# Minibinder design against a DUF2441 protein

The target is a DUF2441 domain-containing protein from Eubacteriales.

Target sequence: MPEFIAYHVVTERPMKLGQHILLGQGHHNGVYARVMAKMALVKEIYAHPDRYAGASLEHHTAVALRELAMEEVRRESFPQYPSRMASLYVSETLREAEDWAEFFAEGCKRPTYHIVKLRVRGNLFSGDACNCFDGLPDREQNLVLARNYWQNGPSGEGRPVKELLVDGDIEVAEIIREINRNL

Starting binder: SFAYLIHKLIKKHGASNDPKSRIALFKKVRNSNDSEDLKLIEQIPDEIPDEQSFVDNPDVSEEEFLQMLDSL

The predicted pose of the binder on its target:
């Protein structure tokens, strides 16, 4: 199985050297739980789209509509890529991770623990965040937008905003840098 | 994704998405009174996968999830 290196900025909870993170094959991330909490409402919206046309959707509902469309298209046409609900966002280079760490710590004032080097045995998708979207009450439109995301199709923006997703067996191979521990 | 939300804010303000420019924008927006901008910033944690969801026992089985997805 192919193995590759990636970098990750840890902001939620410290990771430990040698820790394994399993994603895919029934192992999910936090987006999954938030989407599942909205399943009944998504079914209602798709059964009665007229009731929701023109309405401002609550943020987590719009996320659920998007992520379910993303997963439907992925399973059908792009099964080689990680699920967005069972993946970790990573950086290709240490420099990119350092830039994100500064963003989280200085820009967002978010607790930022460390940068880790990951050894990944799994799948990778390199995408454009500009092709992400706010989910709509229109199922067919969500599927069109989701297909464009997985195809790395045009976004109408001048430059792509790279986002990398990984899944599989993810090992913390090194803690490169300790940043903030006041949690 | 959090990158998508950052992109939305960058686009709204006509800013650049290089590392220094996005930090400067977020510092500016955090100190503003624009409720739409502040709402976008507050949504960024919701777009970051959190590690607590990396558990072996999901609330809904994979088979149940797939059946729900197929029924949409």
């Amino acid at each position: 199985m192919p193995e590759f290196i990636a970098y990750h900025v840890v902001t939620e909870r410290p990771m430990k050297l040698g820790q394994h993170i399993l994603l895919g094959q029934g192992h999910h991330n936090g987006v999954y739980a938030r989407v599942m909490a909205k399943m009944a409402l998504v079914k209602e919206i798709y059964a009665h789209p007229d009731r929701y046309a023109g309405a401002s959707l609550e943020h987590h509902t719009a996320v659920a509509l998007r992520e379910l469309a993303m997963e439907e298209v992925r399973r059908e046409s792009f099964p080689q890529y990680p699920s967005r609900m069972a993946s970790l966002y990573v950086s290709e280079t240490l420099r990119e991770a350092e830039d994100w760490a500064e963003f989280f710590a200085e820009g967002c004032k978010r607790p930022t623990y460390h940068i880790v080097k990951l050894r990944v045995r799994g799948n990778l998708f390199s995408g454009d965040a500009c092709n992400c979207f706010d989910g709509l009450p229109d199922r067919e439109q969500n599927l069109v937008l989701a297909r464009n995301y997985w195809q790395n199709g045009p976004s109408g923006e001048g430059r792509p905003v790279k986002e990398l997703l990984v899944d599989g067996d993810i090992e913390v191979a090194e803690i490169i840098r300790e940043i903030n521990r006041n949690l | 994704s959090f990158a998508y939300l950052i992109h939305k804010l960058i686009k709204k303000h006509g800013a650049s998405n290089d590392p220094k420019s996005r930090i400067a924008l977020f510092k500016k927006v955090r100190n503003s009174n624009d409720s739409e901008d502040l709402k976008l910033i507050e949504q960024i944690p919701d777009e970051i996968p959190d590690e607590q969801s990396f558990v072996d026992n999901p609330d809904v089985s994979e088979e149940e999830f797939l059946q729900m997805l197929d029924s949409l």

All structures and effects described here are computed predictions, unverified by experiment.

## Helices 1 and 2 and accompanying swaps

Step 1. With Arg22Gln, Arg30Lys and Ser53Ala, the binder is predicted to hold the target far less firmly than the template (the best design so far, here the starting binder). Arg22 lies against target Trp100 and Phe103, whereas Gln only grazes Phe103. Lys30 loses arginine's hydrogen bond to the backbone of target Gly107, and position 53 stays in light contact. The swaps are dropped, and their individual costs cannot be separated.

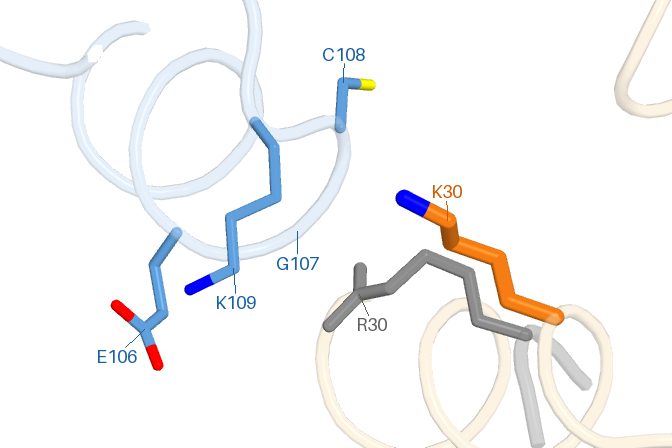
Arg30Lys beside target Gly107, Cys108 and Lys109, with the old side chain gray, the new one orange and target residues blue. Here and below, any dashes link polar atoms that lie close in one sampled model; the text counts only contacts that most of the models share.

Step 2. Arg22His alone is predicted to be unfavorable for binding and is dropped. Histidine still meets target Phe103 but loses Trp100. Arginine's long chain and flat, positively charged tip probably suit this aromatic pair better than a short ring does.

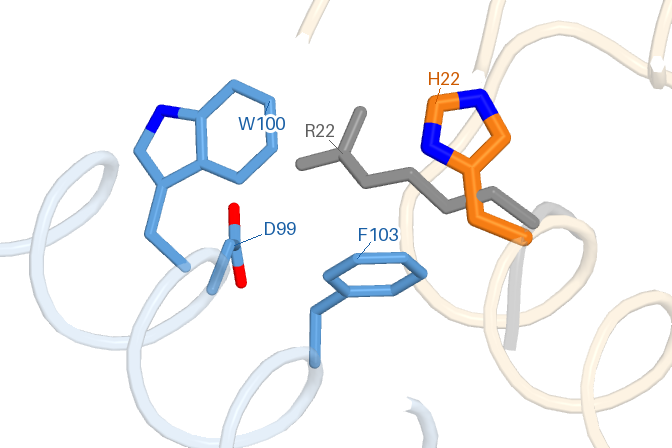
Arg22His near target Asp99, Trp100 and Phe103.

Step 3. The affinity of the variant with Arg22Tyr, Asp46Gln and Phe65Trp probably sinks below the template's. Tyr22 keeps both aromatic partners, and Trp65 in helix 4 keeps target Tyr32, Met36, Leu68 and Met85. Gln46 in helix 3, however, loses aspartate's contact with target His59 and its hydrogen bond to His60. That loss may matter, though no swap is isolated. The template stays.

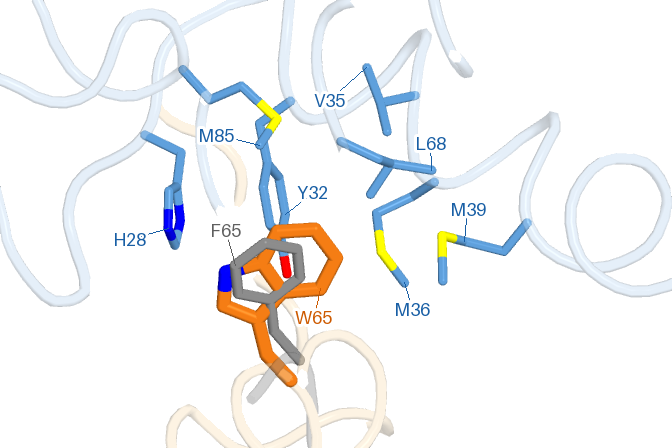
Phe65Trp among target Tyr32, Met36, Leu68 and Met85.

Step 4. For this binder, Arg30Leu is modelled as roughly binding-neutral and is not kept. Leucine gives up the hydrogen bond to target Gly107 and the contact with Lys109, but it also removes a positive charge from beside that lysine. The effects may offset each other.

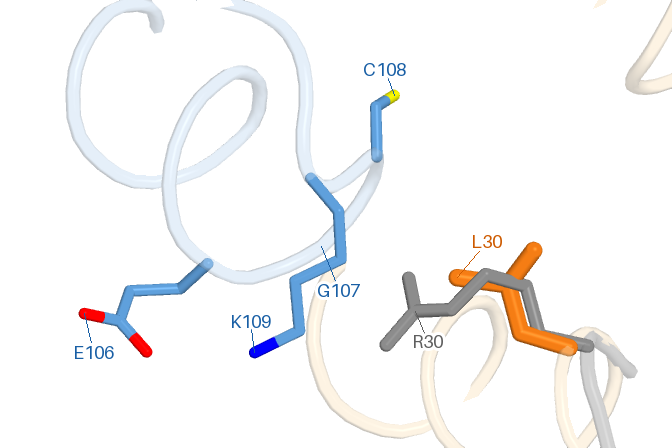
Arg30Leu beside target Gly107 and Lys109.

Step 5. When Phe2Asn, Tyr4Glu and Arg22Glu are applied, binding should weaken sharply. In helix 1, Asn2 still meets target Trp100 and Phe104 and hydrogen-bonds to Arg110, but loses Tyr89. Glu4 forms a salt bridge with target Arg66 while leaving Phe133 and Asp134, and binder Glu47 loses its own bridge to Arg66. Glu22 has no lasting contact. The new polar bonds apparently cannot replace the lost packing, and the set is dropped.

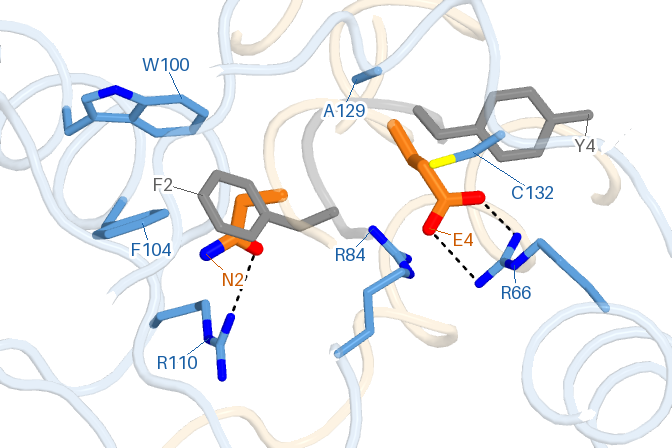
Tyr4Glu and Phe2Asn with target Arg66, Trp100, Phe104, Arg110 and Cys132.

## Helices 3 and 4 and neighboring positions

Step 6. Glu51Met, Asp56Ser and Met68Gln are expected to leave affinity about intact and are not kept. Position 51 trades packing against target Met15 for glancing contact with Glu12 and Arg110. Neither residue at loop position 56 engages the target steadily, and Gln68 rests on target Met39 as methionine does.

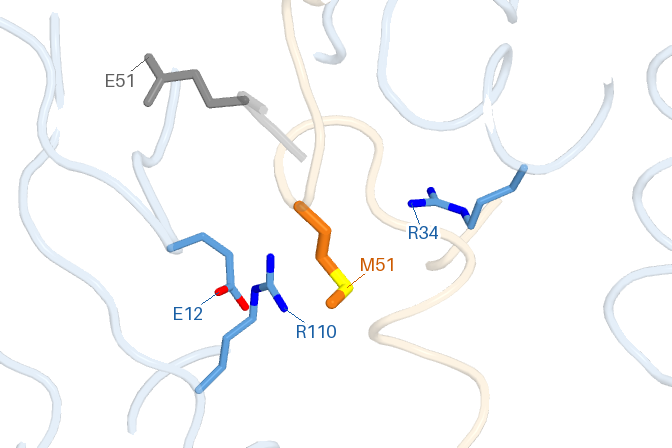
Glu51Met near target Glu12, Arg34 and Arg110, with the old binder laid onto the new pose.

Step 7. With Pro45Leu, the binder is predicted to hold the target more firmly. Pro45 in helix 3 only brushes target Arg34 and Arg110. Leucine packs against Cys108, and its backbone hydrogen-bonds to Arg110. Next door, binder Asp46 gains a salt bridge with target Arg34, although a few contacts elsewhere lapse. Greater hydrophobic reach and a backbone freed from proline's ring may both contribute. This variant becomes the template.

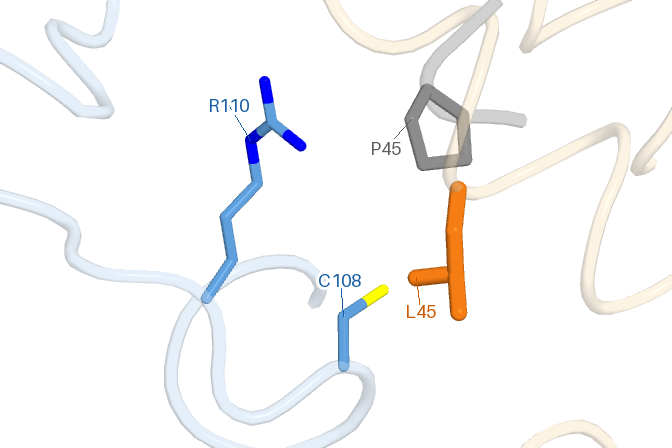
Pro45Leu with target Cys108 and Arg110.

Step 8. Together, Ile23Thr, Pro49Ala and Asn57Val are predicted to be favorable for binding. Thr23 in helix 2 keeps target Phe103 and exchanges Glu102 for Glu106, a partly acidic setting that may suit a small polar residue. Ala49 loses the backbone hydrogen bonds that Pro49 makes to target Thr11 and Arg110 in the template. Val57 lightly touches target His27, where asparagine has no stable partner. These contacts do not clearly explain the gain, and no single swap can be credited. All three enter the template.

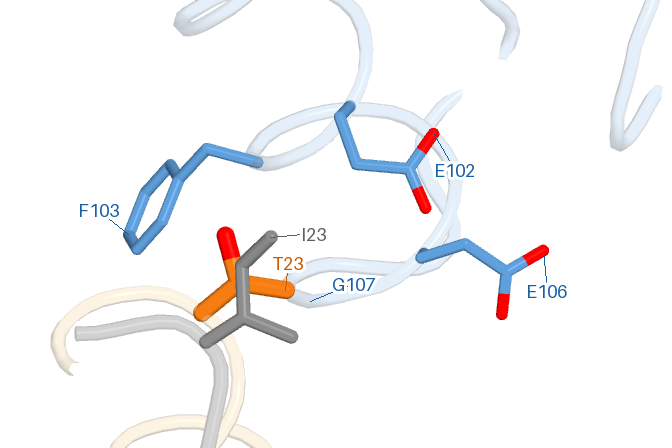
Ile23Thr beside target Glu102, Phe103 and Glu106.

Step 9. The Met68Gln variant's affinity probably stays level with the template's. Glutamine again lies on target Met39 and now hydrogen-bonds to Lys43. That bond may be too exposed to water to add much, and Met68 stays.

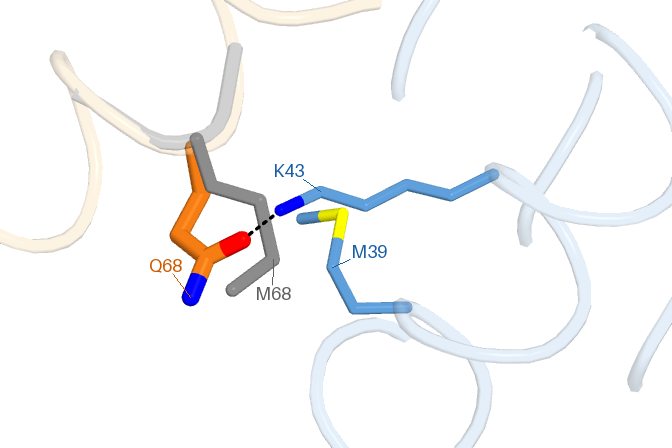
Met68Gln with target Met39 and Lys43.

## The loop between helices 3 and 4

Step 10. For this binder, Phe54Thr is modelled as about neutral and is not kept. Phe54 packs against target Met15 and Ile21, with a backbone hydrogen bond to Arg13. Threonine only skims Ile21, Leu23 and the His28–Gly30 stretch. The contacts do not explain why losing the ring costs so little.

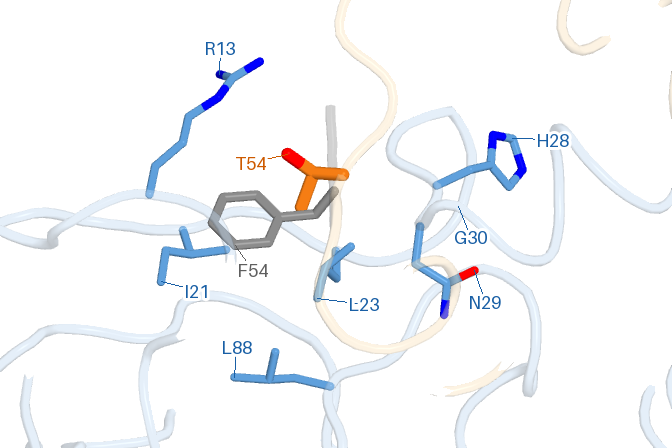
Phe54Thr near target Arg13, Ile21, Leu23 and Asn29.

Step 11. When Pro58Glu is applied, binding should persist largely unchanged. Proline rests on target His27, while glutamate packs against and hydrogen-bonds to His28. This looks like an even exchange of neighboring partners, and Pro58 stays.

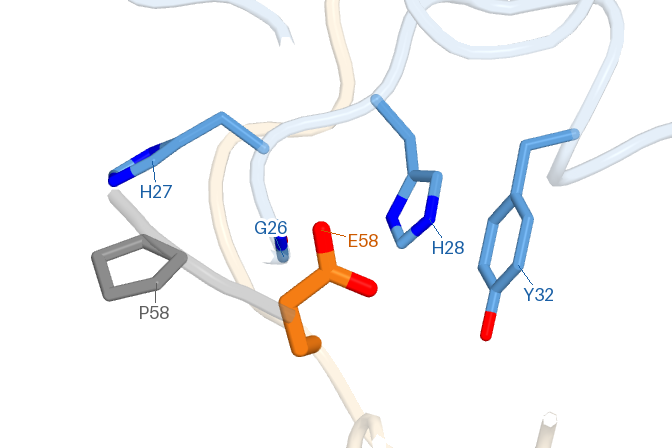
Pro58Glu near target His27 and His28, with the old binder laid onto the new pose.

Step 12. Phe54Tyr is expected to leave affinity about where it is. Tyrosine keeps phenylalanine's contacts, adds packing against target Arg13 and hydrogen-bonds to Gln19. Since threonine fares similarly, the side chain here seems to matter little. The template keeps Phe54.

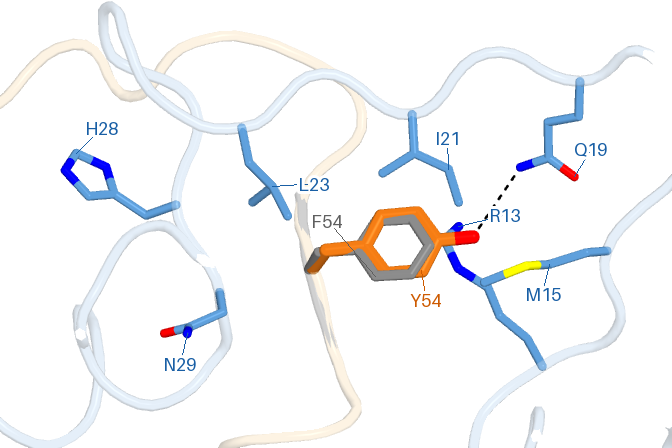
Phe54Tyr with target Arg13, Met15, Gln19 and Ile21.

## Helix 2 and the margins of the interface

Step 13. With Glu42Gln, the binder is predicted to hold the target about as firmly as the template. Neither side chain at this helix 3 position makes lasting contact, so removing the charge plausibly changes little. Glu42 stays.

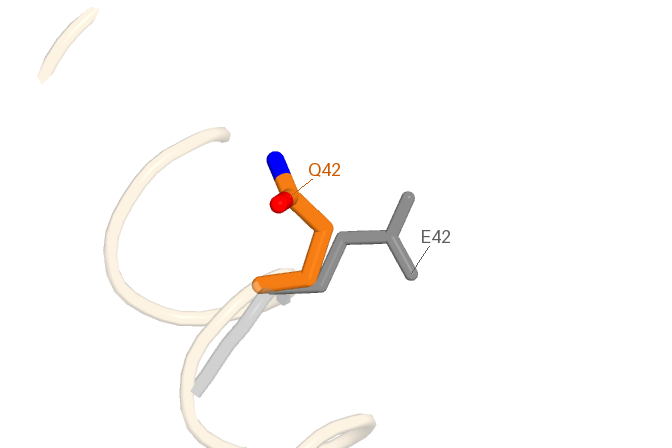
Glu42Gln, with no target residue close enough to be drawn.

Step 14. Phe26Lys, Asp56Leu and Glu62Lys are predicted to be strongly unfavorable for binding and are dropped. Phe26 in helix 2 covers target Phe103, Gly107 and Cys108. Lysine keeps Phe103 but leaves the other two, forming salt bridges with Glu102 and Glu106, and binder Arg22 loses its packing on Phe103. Leu56 gives up the salt bridge to target Arg13 present in this template, and Lys62 loses the hydrogen bond to His28. Disturbed packing around Phe103 is a plausible cause, but the lost polar bonds may also count.

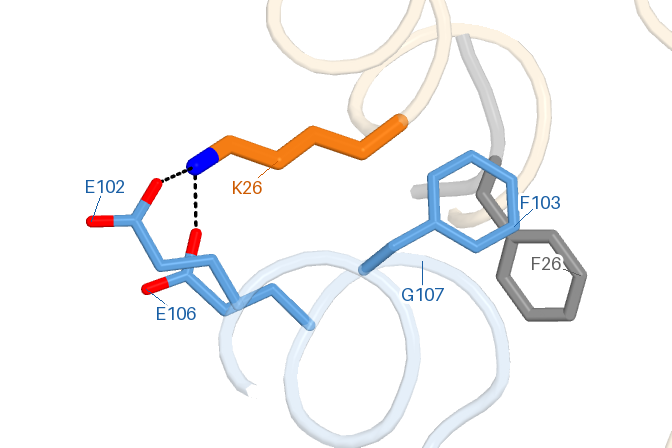
Phe26Lys near target Glu102, Phe103, Glu106 and Gly107, with the old binder laid onto the new pose.

Step 15. The Arg30Asn variant's affinity probably remains level with the template's. The shorter asparagine loses both the hydrogen bond to target Gly107 and the packing on Lys109. As with leucine in step 4, arginine's contacts appear dispensable, though it stays in the template.

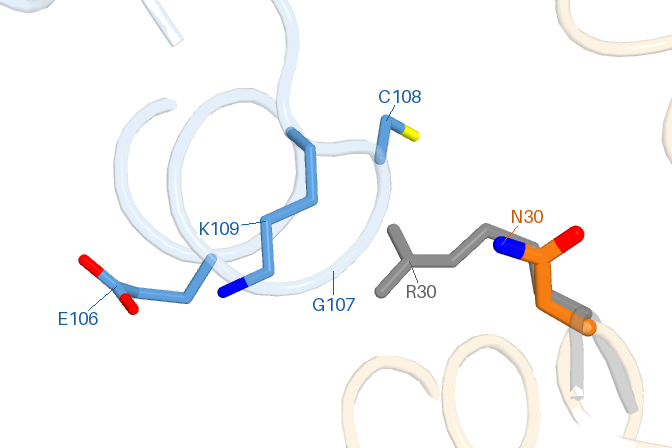
Arg30Asn beside target Gly107 and Lys109.

Step 16. For this binder, Leu72Ala is modelled as essentially binding-neutral and is not kept. The terminal leucine lies against target Val42, Lys43 and Leu68, whereas alanine just grazes Tyr46. Binder Phe65 loses target Tyr32 and Met36, while Val57 and Pro58 pick up Tyr32. This rearrangement may compensate for the lost packing.

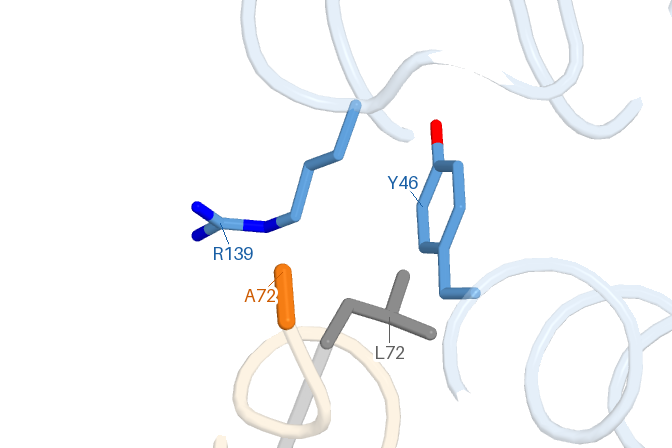
Leu72Ala near target Tyr46 and Arg139, with the old binder laid onto the new pose.

Step 17. When Gln43Leu, Glu47Asn and Ser71Gln are applied, binding should stay much the same. Leu43 keeps the packing on target His59. Asn47 keeps a hydrogen bond to that histidine but, being uncharged, loses the salt bridge to Arg66. Position 71 still only brushes target Lys43. The bridge seems unnecessary in this combination, and the template stays.

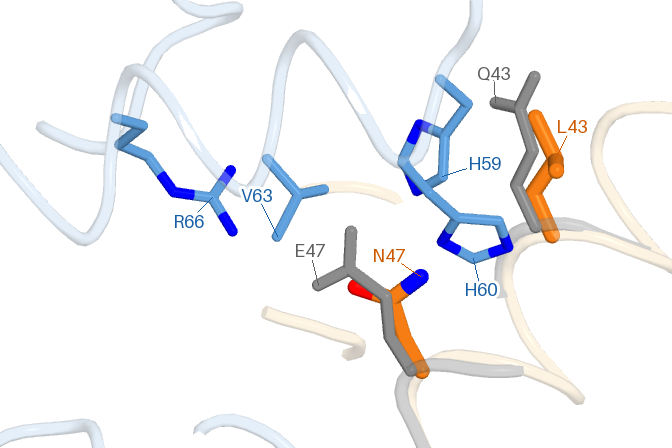
Glu47Asn and Gln43Leu near target His59, His60 and Arg66.

Step 18. Pro58Ile is expected to leave affinity roughly intact and is not kept. Isoleucine leaves target His27 and makes only faint contact with Gly26. Along with step 11, this suggests a tolerant loop position.

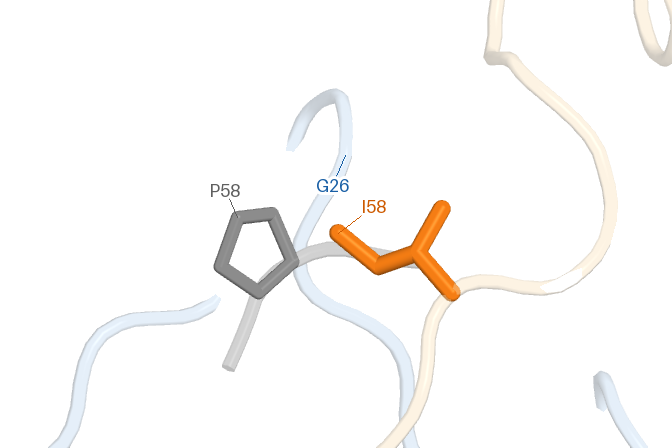
Pro58Ile near target Gly26, with the old binder laid onto the new pose.

## The whole interface

The best design is the template from step 8, carrying Ile23Thr, Pro45Leu, Pro49Ala and Asn57Val. It is predicted to bind far better than the starting binder, and its interface is modelled with confidence.

Final binder: SFAYLIHKLIKKHGASNDPKSRTALFKKVRNSNDSEDLKLIEQILDEIADEQSFVDVPDVSEEEFLQMLDSL

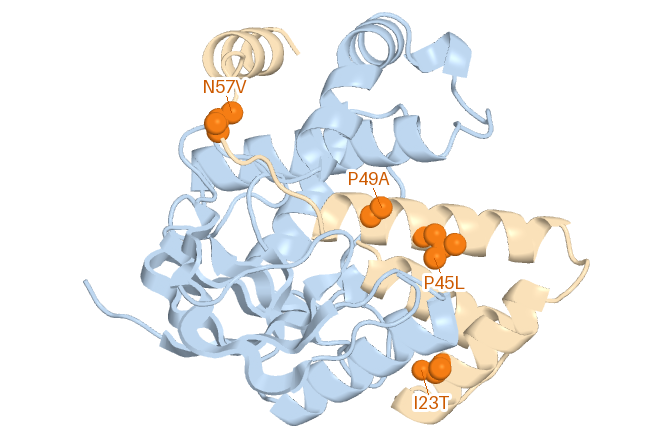
The final complex, with the target pale blue, the binder pale orange and the side chains that differ from the start as orange spheres.

The predictions favor large, flat or hydrophobic side chains over the target's Trp100, Phe103, Phe104 and Cys108. Binder Arg22 and Leu45 have support from single swaps: arginine spans Trp100 and Phe103, and leucine reaches Cys108. Phe2 and Phe26 on the same surface, Tyr4 against target Cys132–Asp134, and Asp46 at target His60 also look worth keeping, though they change only in groups. Thr23, Ala49 and Val57 are favored as a set.

Binder Ile6 and Ile48 add to the aromatic patch and Phe65 anchors helix 4 against target Tyr32 and Met36, but their individual worth is untested. Positions 30, 42, 54, 58, 68 and 72 tolerate the swaps tried, and extra hydrogen bonds at 54, 58 and 68 bring no clear predicted gain. The changes to avoid are replacing Arg22 with a shorter side chain and trading the aromatic packing of helices 1 and 2 for salt bridges or other polar contacts.